Client: What surface does this antibody Fv cover on its target, a cytosolic protein from Borreliaceae?

Target: MKEYYSLDLIFFSFNDNLIDRGILEYSTEPNIMAKASTEDRNFPIPSFRDPRTVVHIFDLEVSKGSFDYKLLTKLSNEQFYGNLSKAQKLKRLVFNDQMGLKIISNSAFFAEIPTRKYSADNDTVKFTIHAINCDVEKAS

Starting design: VH: QVQLVQSGAEVKKPGASVKVSCKAFGYISSRDIIHWVRQAPGQGLEWVGWISLGFGEEKYAQKFQGRVTMTRDTSISTAYMELSRLRSDDTAVYYCAREDKDRPQNIIDVWGQGTMVTVSS VL: DIQMTQSPSSVSASVGDRVTIACRASQDVDDDVNWYQQRPGKAPQLLIYAADNLESGVPSRFSGSGSGTDFTLTINSLQPEDFATYYCQQGLFSPPTFGGGTKLEIK

Co-folded model of the target and the binder:
């Protein structure tokens, strides 16, 4: 059971609610920036990904019974089981680290049914949030 | 142990701006949140917005979007709220208040003394 | 935004009485309701957090209860210093929202 998180140096909010407990993992899909292609049957030619096609992925693992667990569970259930319109399912997300990476989206949502882990020592739930149409500020 | 001390009362004319300061004394974390809450004479509490002290990220109530700016200066442990294009119905006591990072969110445990802002023609 | 409806808007009671103030949320906020006391001319002060937890230094005559959408603040054996306005506030969802207040007047 983790009592404190490595989130002291990171700001993260979803639906304008601060999420500050648990483990946050950031990734992208696809995670490929570029590749070589030989489809023209000559020399390999580089192909570069348009950054706007990338989905930003936030994996949150929180302890069962925590504030973040209660909040994320209610929001996830409202999206999946509730009566929200497509537009109402899309939420604002803000991520900001001290290394200059900042990500803002008005189109974030739960991508997966939450995964529950039951153990004698630690009950946790993993929530996966996807953000699209992101404004991204790079590290300087 | 934590104390919030606000700047003094202000009298402004319609159309002007006001900037209220809120200085924290005692231990305050960069992850603590400063809320701003106002109260018109004889009225209830109205949330204006919050700011993260360490990150400077803010959220404003929709009613104030476009007229309010919240900032902070971490070197002197001070948060600021600036309200522009003042109207007579902005007359209120403005409170800053602290949300402790170590408690569940939106528990507002320390309040400043309030700053009366009077907007009169 | 979550609407918090407080009742009554005012109440008049005598020293020693038991007073109950109600607060209803427009949707399920679990136990994340806080109560504040505001004496005339003073800033609000936290009394109760997370529905039923007394803040440090708050007299035991104050108690809170509730879960979901319906919450109450109870003052047992009302004292003269309890003359104040009381606010509920939900804290689960952003933005935090306050009830309209209940003014307690002591006869």

Consultant: It covers hydrophobic side chains on and beside a strand, a loop rich in charged residues, and a helix mixing lysines with nonpolar groups. Every structure and effect on binding here is computed, not measured. Numbering is sequential along each chain.

Client: Heavy-chain Phe55 rests on target Leu9, Ile10, Phe11 and Gln98, and light-chain Asp28 pairs with target Lys74. What would you expect from tryptophan in place of Phe55 and tyrosine in place of Asp28?

Consultant: Expect much weaker binding. No reliable pose emerges. The larger ring or the lost charge could be responsible.

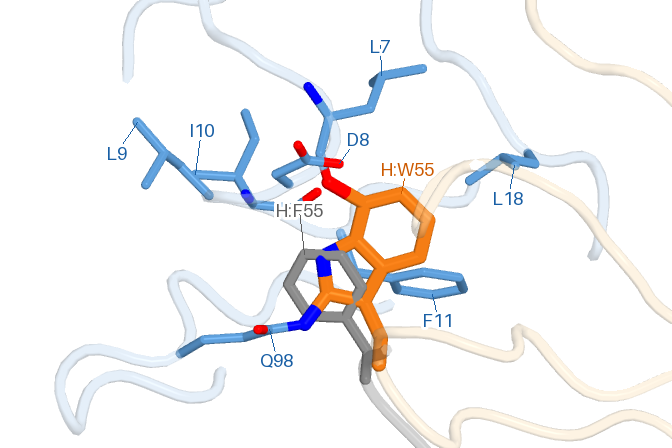
Tryptophan in place of heavy-chain Phe55 near target Leu9, Ile10 and Phe11, with the old side chain gray, the new orange and the target blue. In every panel, a dashed line is a polar contact in that particular model; the text follows the consensus of the predictions, so the two can differ.

Client: Heavy-chain Arg31 forms salt bridges with target Asp8 and Asp20, and heavy-chain Ser52 touches target Phe11. Are lysine in place of Arg31 and alanine in place of Ser52 expected to increase affinity?

Consultant: No; a large decrease is expected, with no dependable pose. Lysine may not reproduce arginine's spread of hydrogen bonds, but the edits cannot be separated.

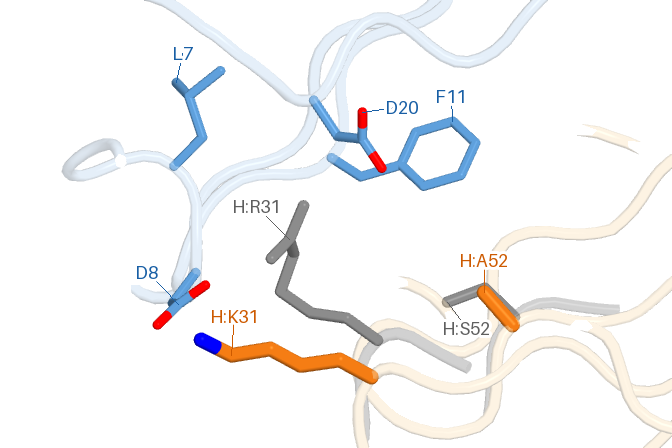
Lysine and alanine in place of heavy-chain Arg31 and Ser52, near target Asp8, Phe11 and Asp20.

Client: Is the starting binder improved by histidine in place of heavy-chain Ser52, beside target Phe11?

Consultant: It appears not; predicted binding worsens sharply. The placement is uncertain, so contacts cannot explain why.

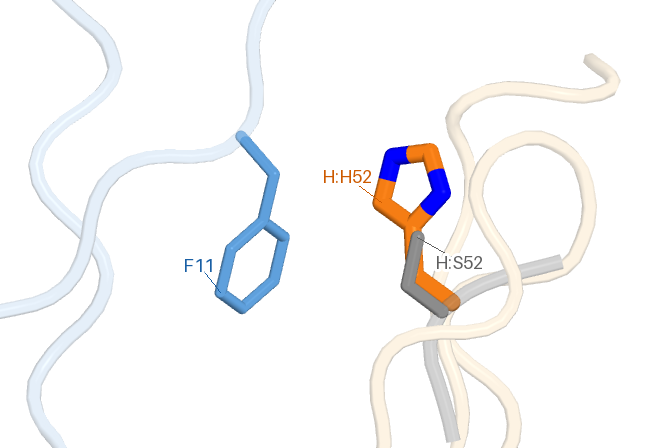
Histidine in place of heavy-chain Ser52, near target Phe11.

Client: Heavy-chain Gln105 touches target Leu18 and Phe67, hydrogen-bonding to the Leu18 backbone and Asp68. Would proline in its place hurt the binder's grip?

Consultant: Yes, the modelled grip weakens greatly, leaving no clear pose. Proline cannot donate hydrogen bonds and may bend the loop.

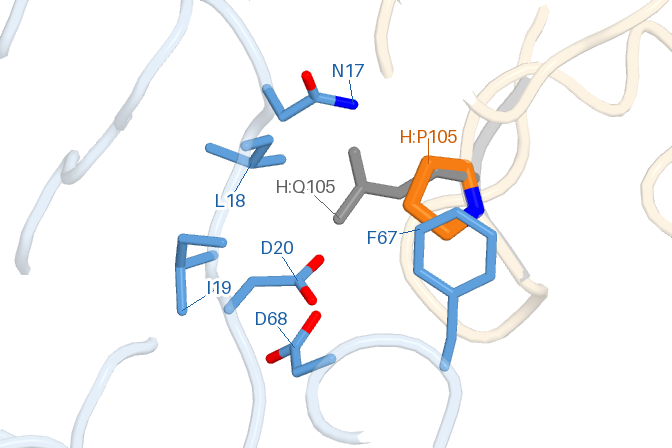
Proline in place of heavy-chain Gln105, near target Leu18, Phe67 and Asp68.

Client: Take the contacts with the target's Phe11 patch and Lys74 again. Gain, loss or no change from arginine in place of heavy-chain Phe55 and asparagine in place of light-chain Asp28?

Consultant: A large predicted loss, without a trustworthy pose. Adding charge to a hydrophobic patch and removing a salt bridge could each be costly.

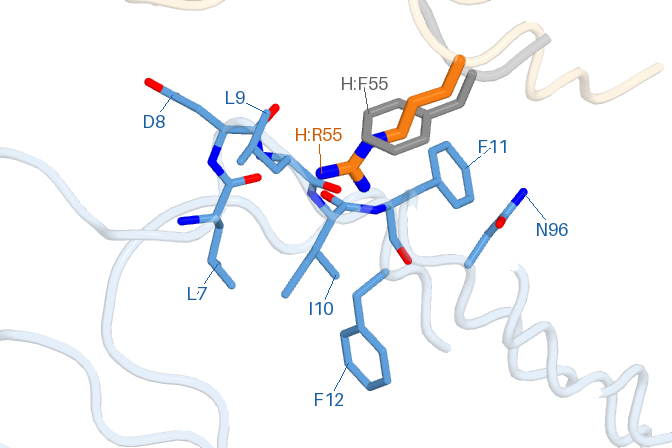
Arginine in place of heavy-chain Phe55, near target Leu9, Ile10 and Phe11.

Client: Light-chain Leu92 lies against target Phe67, Leu71 and Lys74, and its backbone hydrogen-bonds to target Asn17. Should I expect phenylalanine in its place to leave binding intact, or change it?

Consultant: Expect a change for the worse. The pose is unresolved, but a rigid ring may fit this helix less well than leucine.

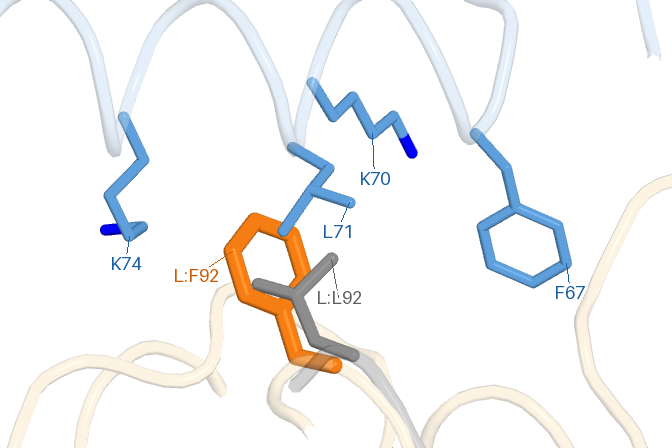
Phenylalanine in place of light-chain Leu92, near target Phe67, Leu71 and Lys74.

Client: Light-chain Phe93 covers target Leu71, Lys74 and Leu75. What would you expect from threonine in its place?

Consultant: Expect far weaker binding, with no settled pose. Threonine is probably too small and polar to cover those leucines.

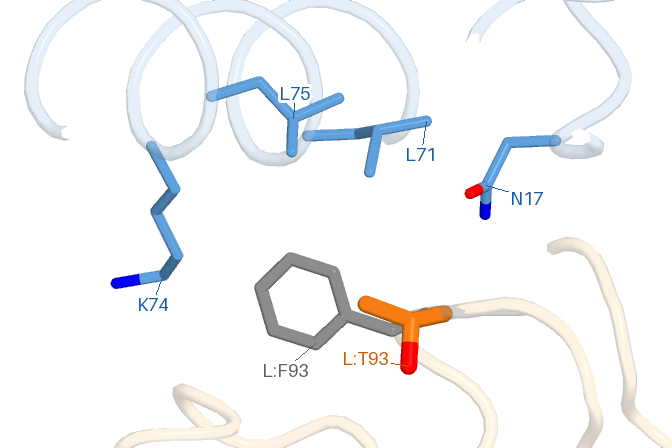
Threonine in place of light-chain Phe93, near target Leu71, Lys74 and Leu75.

Client: Is leucine in place of heavy-chain Phe55, on the target's Phe11 patch, expected to increase affinity?

Consultant: No; a steep decrease is expected, and the pose is doubtful. This lone edit suggests that hydrophobicity is not enough, and that phenylalanine's size or flat face matters.

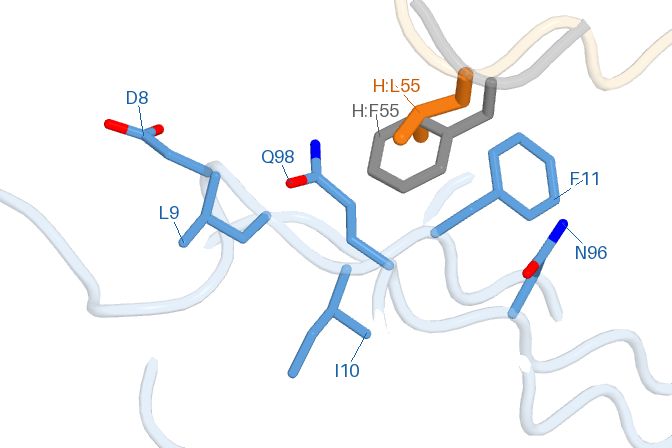
Leucine in place of heavy-chain Phe55, near target Leu9, Ile10 and Phe11.

Client: Light-chain Asp31 forms a salt bridge with target Lys70. Is the binder improved by leucine in its place?

Consultant: It appears not; computed binding is far worse, with no firm placement. Presumably the lysine needs a polar partner.

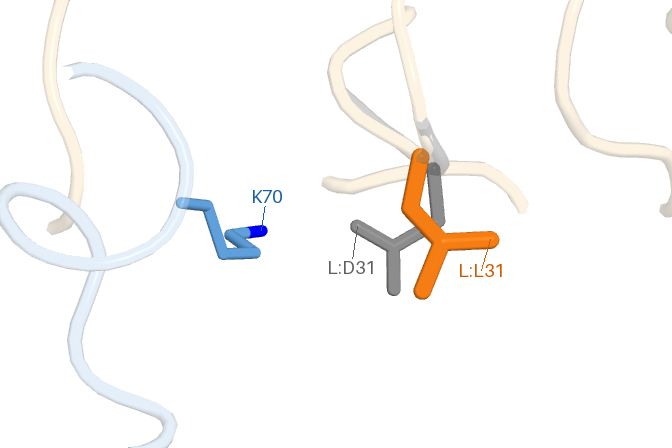
Leucine in place of light-chain Asp31, near target Lys70.

Client: Heavy-chain Glu57 shares target Phe11 with heavy-chain Phe55, hydrogen-bonds to target Asn96 and pairs with target Lys102. Would asparagine in place of Phe55 and phenylalanine in place of Glu57 hurt the grip?

Consultant: Yes, predicted binding weakens greatly, and no convincing pose remains. Moving the ring probably sacrifices both its packing and glutamate's polar bonds. The start remains the best design so far.

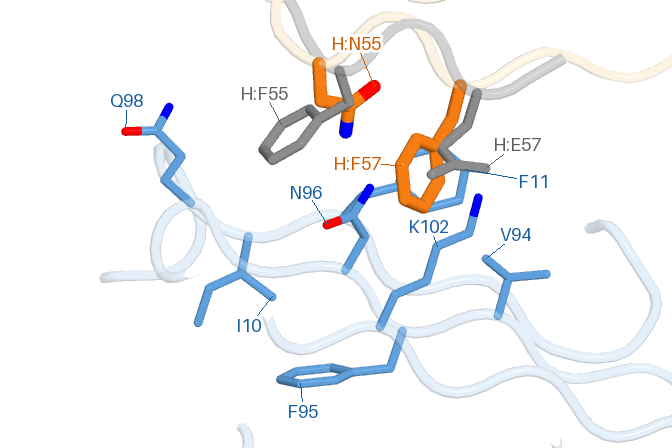
Asparagine and phenylalanine in place of heavy-chain Phe55 and Glu57, near target Phe11, Asn96 and Lys102.

Client: Heavy-chain Ile33 makes no lasting contact, while light-chain Asp32 touches target Phe67 and pairs with target Lys70. Gain, loss or no change from leucine in place of Ile33 and glutamate in place of Asp32?

Consultant: A predicted gain, and both edits carry forward. Leu33 grazes target Leu18, and Glu32 keeps both partners. Light-chain Asp28 and Asp30 add contacts with target Lys74, as does light-chain Leu92 with target Lys70. Glutamate's reach may seat the light chain better, though neither edit is isolated.

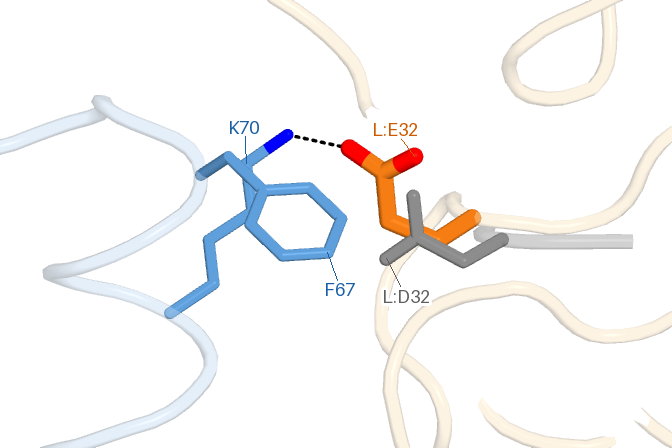
Glutamate in place of light-chain Asp32, near target Phe67 and Lys70.

Client: In that design, heavy-chain Gln105 only brushes target Arg21 and Phe67, and light-chain Gly91 skims the same Phe67. Should I expect histidine in place of Gln105 and alanine in place of Gly91 to leave binding intact, or change it?

Consultant: Expect a change for the better, so both stay. The His105 backbone hydrogen-bonds to target Arg21, while heavy-chain Pro104 loses such a bond. Ala91 still only skims Phe67. Heavy-chain Leu33 now packs against target Leu18, and light-chain Glu32 against target Lys70, suggesting a snugger fit from the pair.

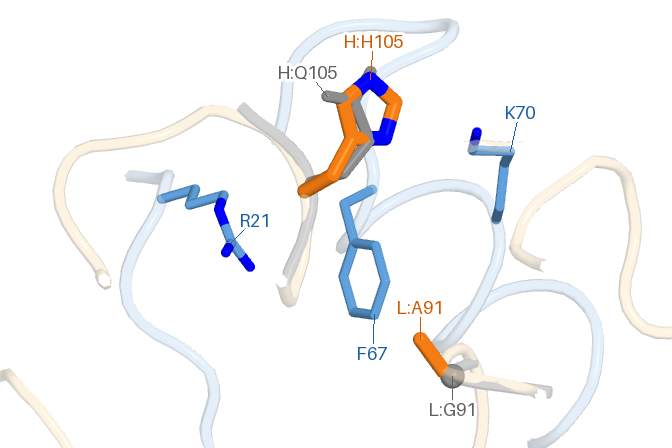
Histidine in place of heavy-chain Gln105 and alanine in place of light-chain Gly91, near target Arg21, Phe67 and Lys70.

Client: Light-chain Ser94 touches and hydrogen-bonds to target Asp16 and Asn17. What would you expect from leucine in its place, plus asparagine in place of heavy-chain His105, the partner of target Arg21?

Consultant: Expect much weaker binding than the best design so far. Asn105 retains the backbone bond, but Leu94 loses serine's bond to the Asp16 backbone and its packing against Asn17. Heavy-chain Ser52 and Glu57 also lose some packing. The missing hydroxyl is a plausible cause, though both edits may contribute.

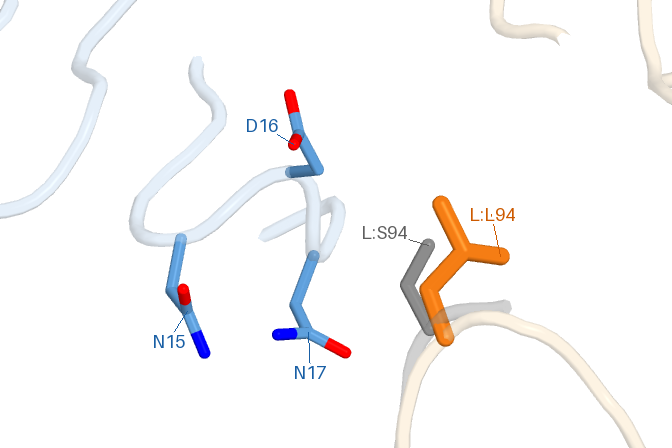
Leucine in place of light-chain Ser94, near target Asn15, Asp16 and Asn17.

Client: Heavy-chain Glu57 contacts target Phe11, Val94, Asn96 and Lys102, and light-chain Glu32 contacts target Phe67 and Lys70. Are phenylalanine in place of Glu57 and aspartate in place of Glu32 expected to increase affinity?

Consultant: No; a large decrease is expected, with no credible pose. Both steps with Phe57 fare badly, hinting that glutamate's polar bonds matter, but each includes another edit.

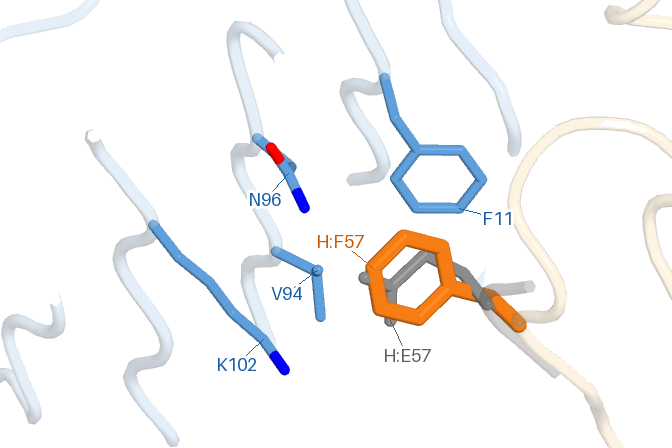
Phenylalanine in place of heavy-chain Glu57, near target Phe11, Asn96 and Lys102.

Client: Heavy-chain Ser52 still touches target Phe11. Is the best design so far improved by histidine in its place?

Consultant: It appears so; predicted binding strengthens, and the edit is kept. His52 lies against Phe11, heavy-chain Phe55 gains target Asp97, and heavy-chain Glu57 loses target Val94. The same edit does badly in the starting design, so the retained edits probably position the binder to accommodate the ring.

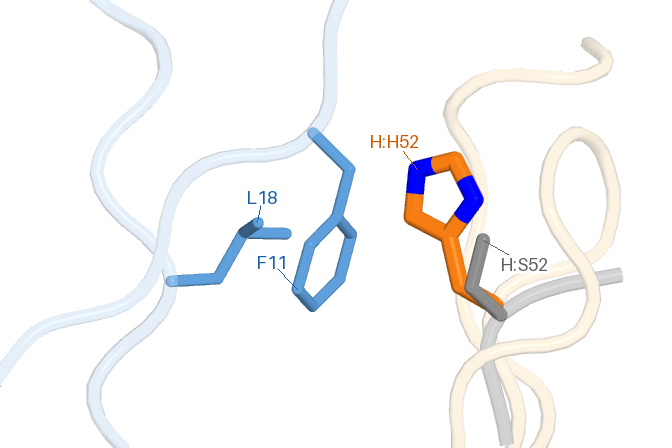
Histidine in place of heavy-chain Ser52, near target Phe11 and Leu18.

Client: Heavy-chain Leu33 rests on target Leu18. Would tryptophan in its place hurt the grip?

Consultant: Yes, modelled binding weakens. Trp33 reaches target Phe11 as well as Leu18, but heavy-chain Trp50 loses Phe11. The bulky ring seems to displace a useful neighbour.

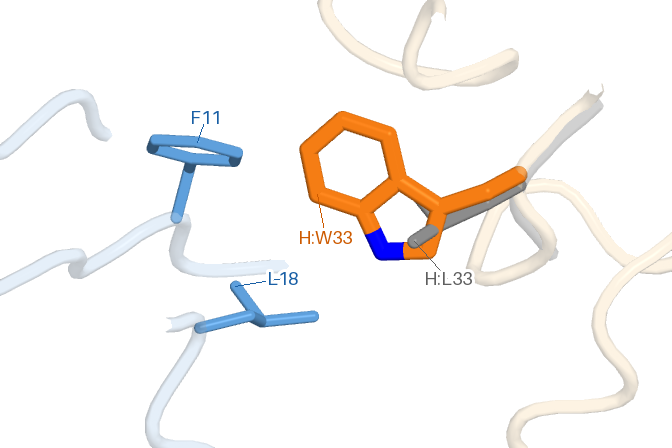
Tryptophan in place of heavy-chain Leu33, near target Phe11 and Leu18.

Client: Gain, loss or no change from asparagine in place of light-chain Asp31, which pairs with target Lys70?

Consultant: Essentially no predicted change, so aspartate stays. Asn31 hydrogen-bonds to Lys70, while light-chain Asp30 gains a salt bridge to that lysine and heavy-chain Arg31 one to target Asp8. Polarity may suffice here, although the leucine comparison comes from a different background.

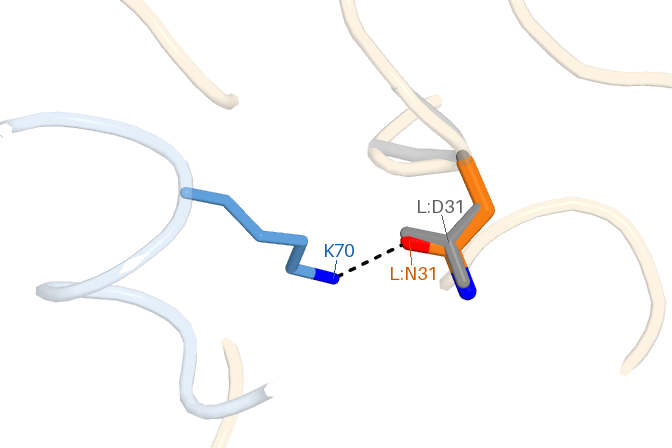
Asparagine in place of light-chain Asp31, near target Lys70.

Client: Which design is best overall?

Consultant: The one with heavy-chain Leu33, His52 and His105 and light-chain Glu32 and Ala91. It is predicted to bind far better than the start, with a confidently modelled interface.

Final design: VH: QVQLVQSGAEVKKPGASVKVSCKAFGYISSRDLIHWVRQAPGQGLEWVGWIHLGFGEEKYAQKFQGRVTMTRDTSISTAYMELSRLRSDDTAVYYCAREDKDRPHNIIDVWGQGTMVTVSS VL: DIQMTQSPSSVSASVGDRVTIACRASQDVDDEVNWYQQRPGKAPQLLIYAADNLESGVPSRFSGSGSGTDFTLTINSLQPEDFATYYCQQALFSPPTFGGGTKLEIK

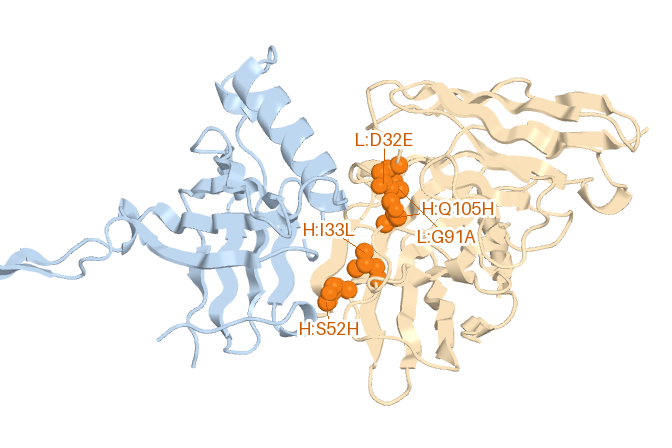
The final complex, with the target pale blue, the binder pale orange and side chains differing from the start as orange spheres.

Client: What does this target want from a binder?

Consultant: The predictions favor rings around target Phe11, from heavy-chain Trp50, His52 and especially Phe55, with heavy-chain Glu57 reaching target Asn96 and Lys102. The histidine's benefit depends on the surrounding design.

Along the target's helix, they favor hydrophobic light-chain Leu92 and Phe93, and acids at light-chain positions 28, 30, 31 and 32 facing target Lys70 and Lys74, with asparagine tolerated at 31.

On the target's loop, they favor small, polar light-chain Ser94, moderately sized heavy-chain Leu33, backbone bonds to target Arg21, and basic heavy-chain Arg31, Lys59 and Lys101 opposite target Asp16 and Asp20.

They argue against replacing heavy-chain Phe55, shrinking light-chain Phe93, enlarging heavy-chain Leu33 or light-chain Leu92, making light-chain Asp31 nonpolar, or putting proline at heavy-chain position 105.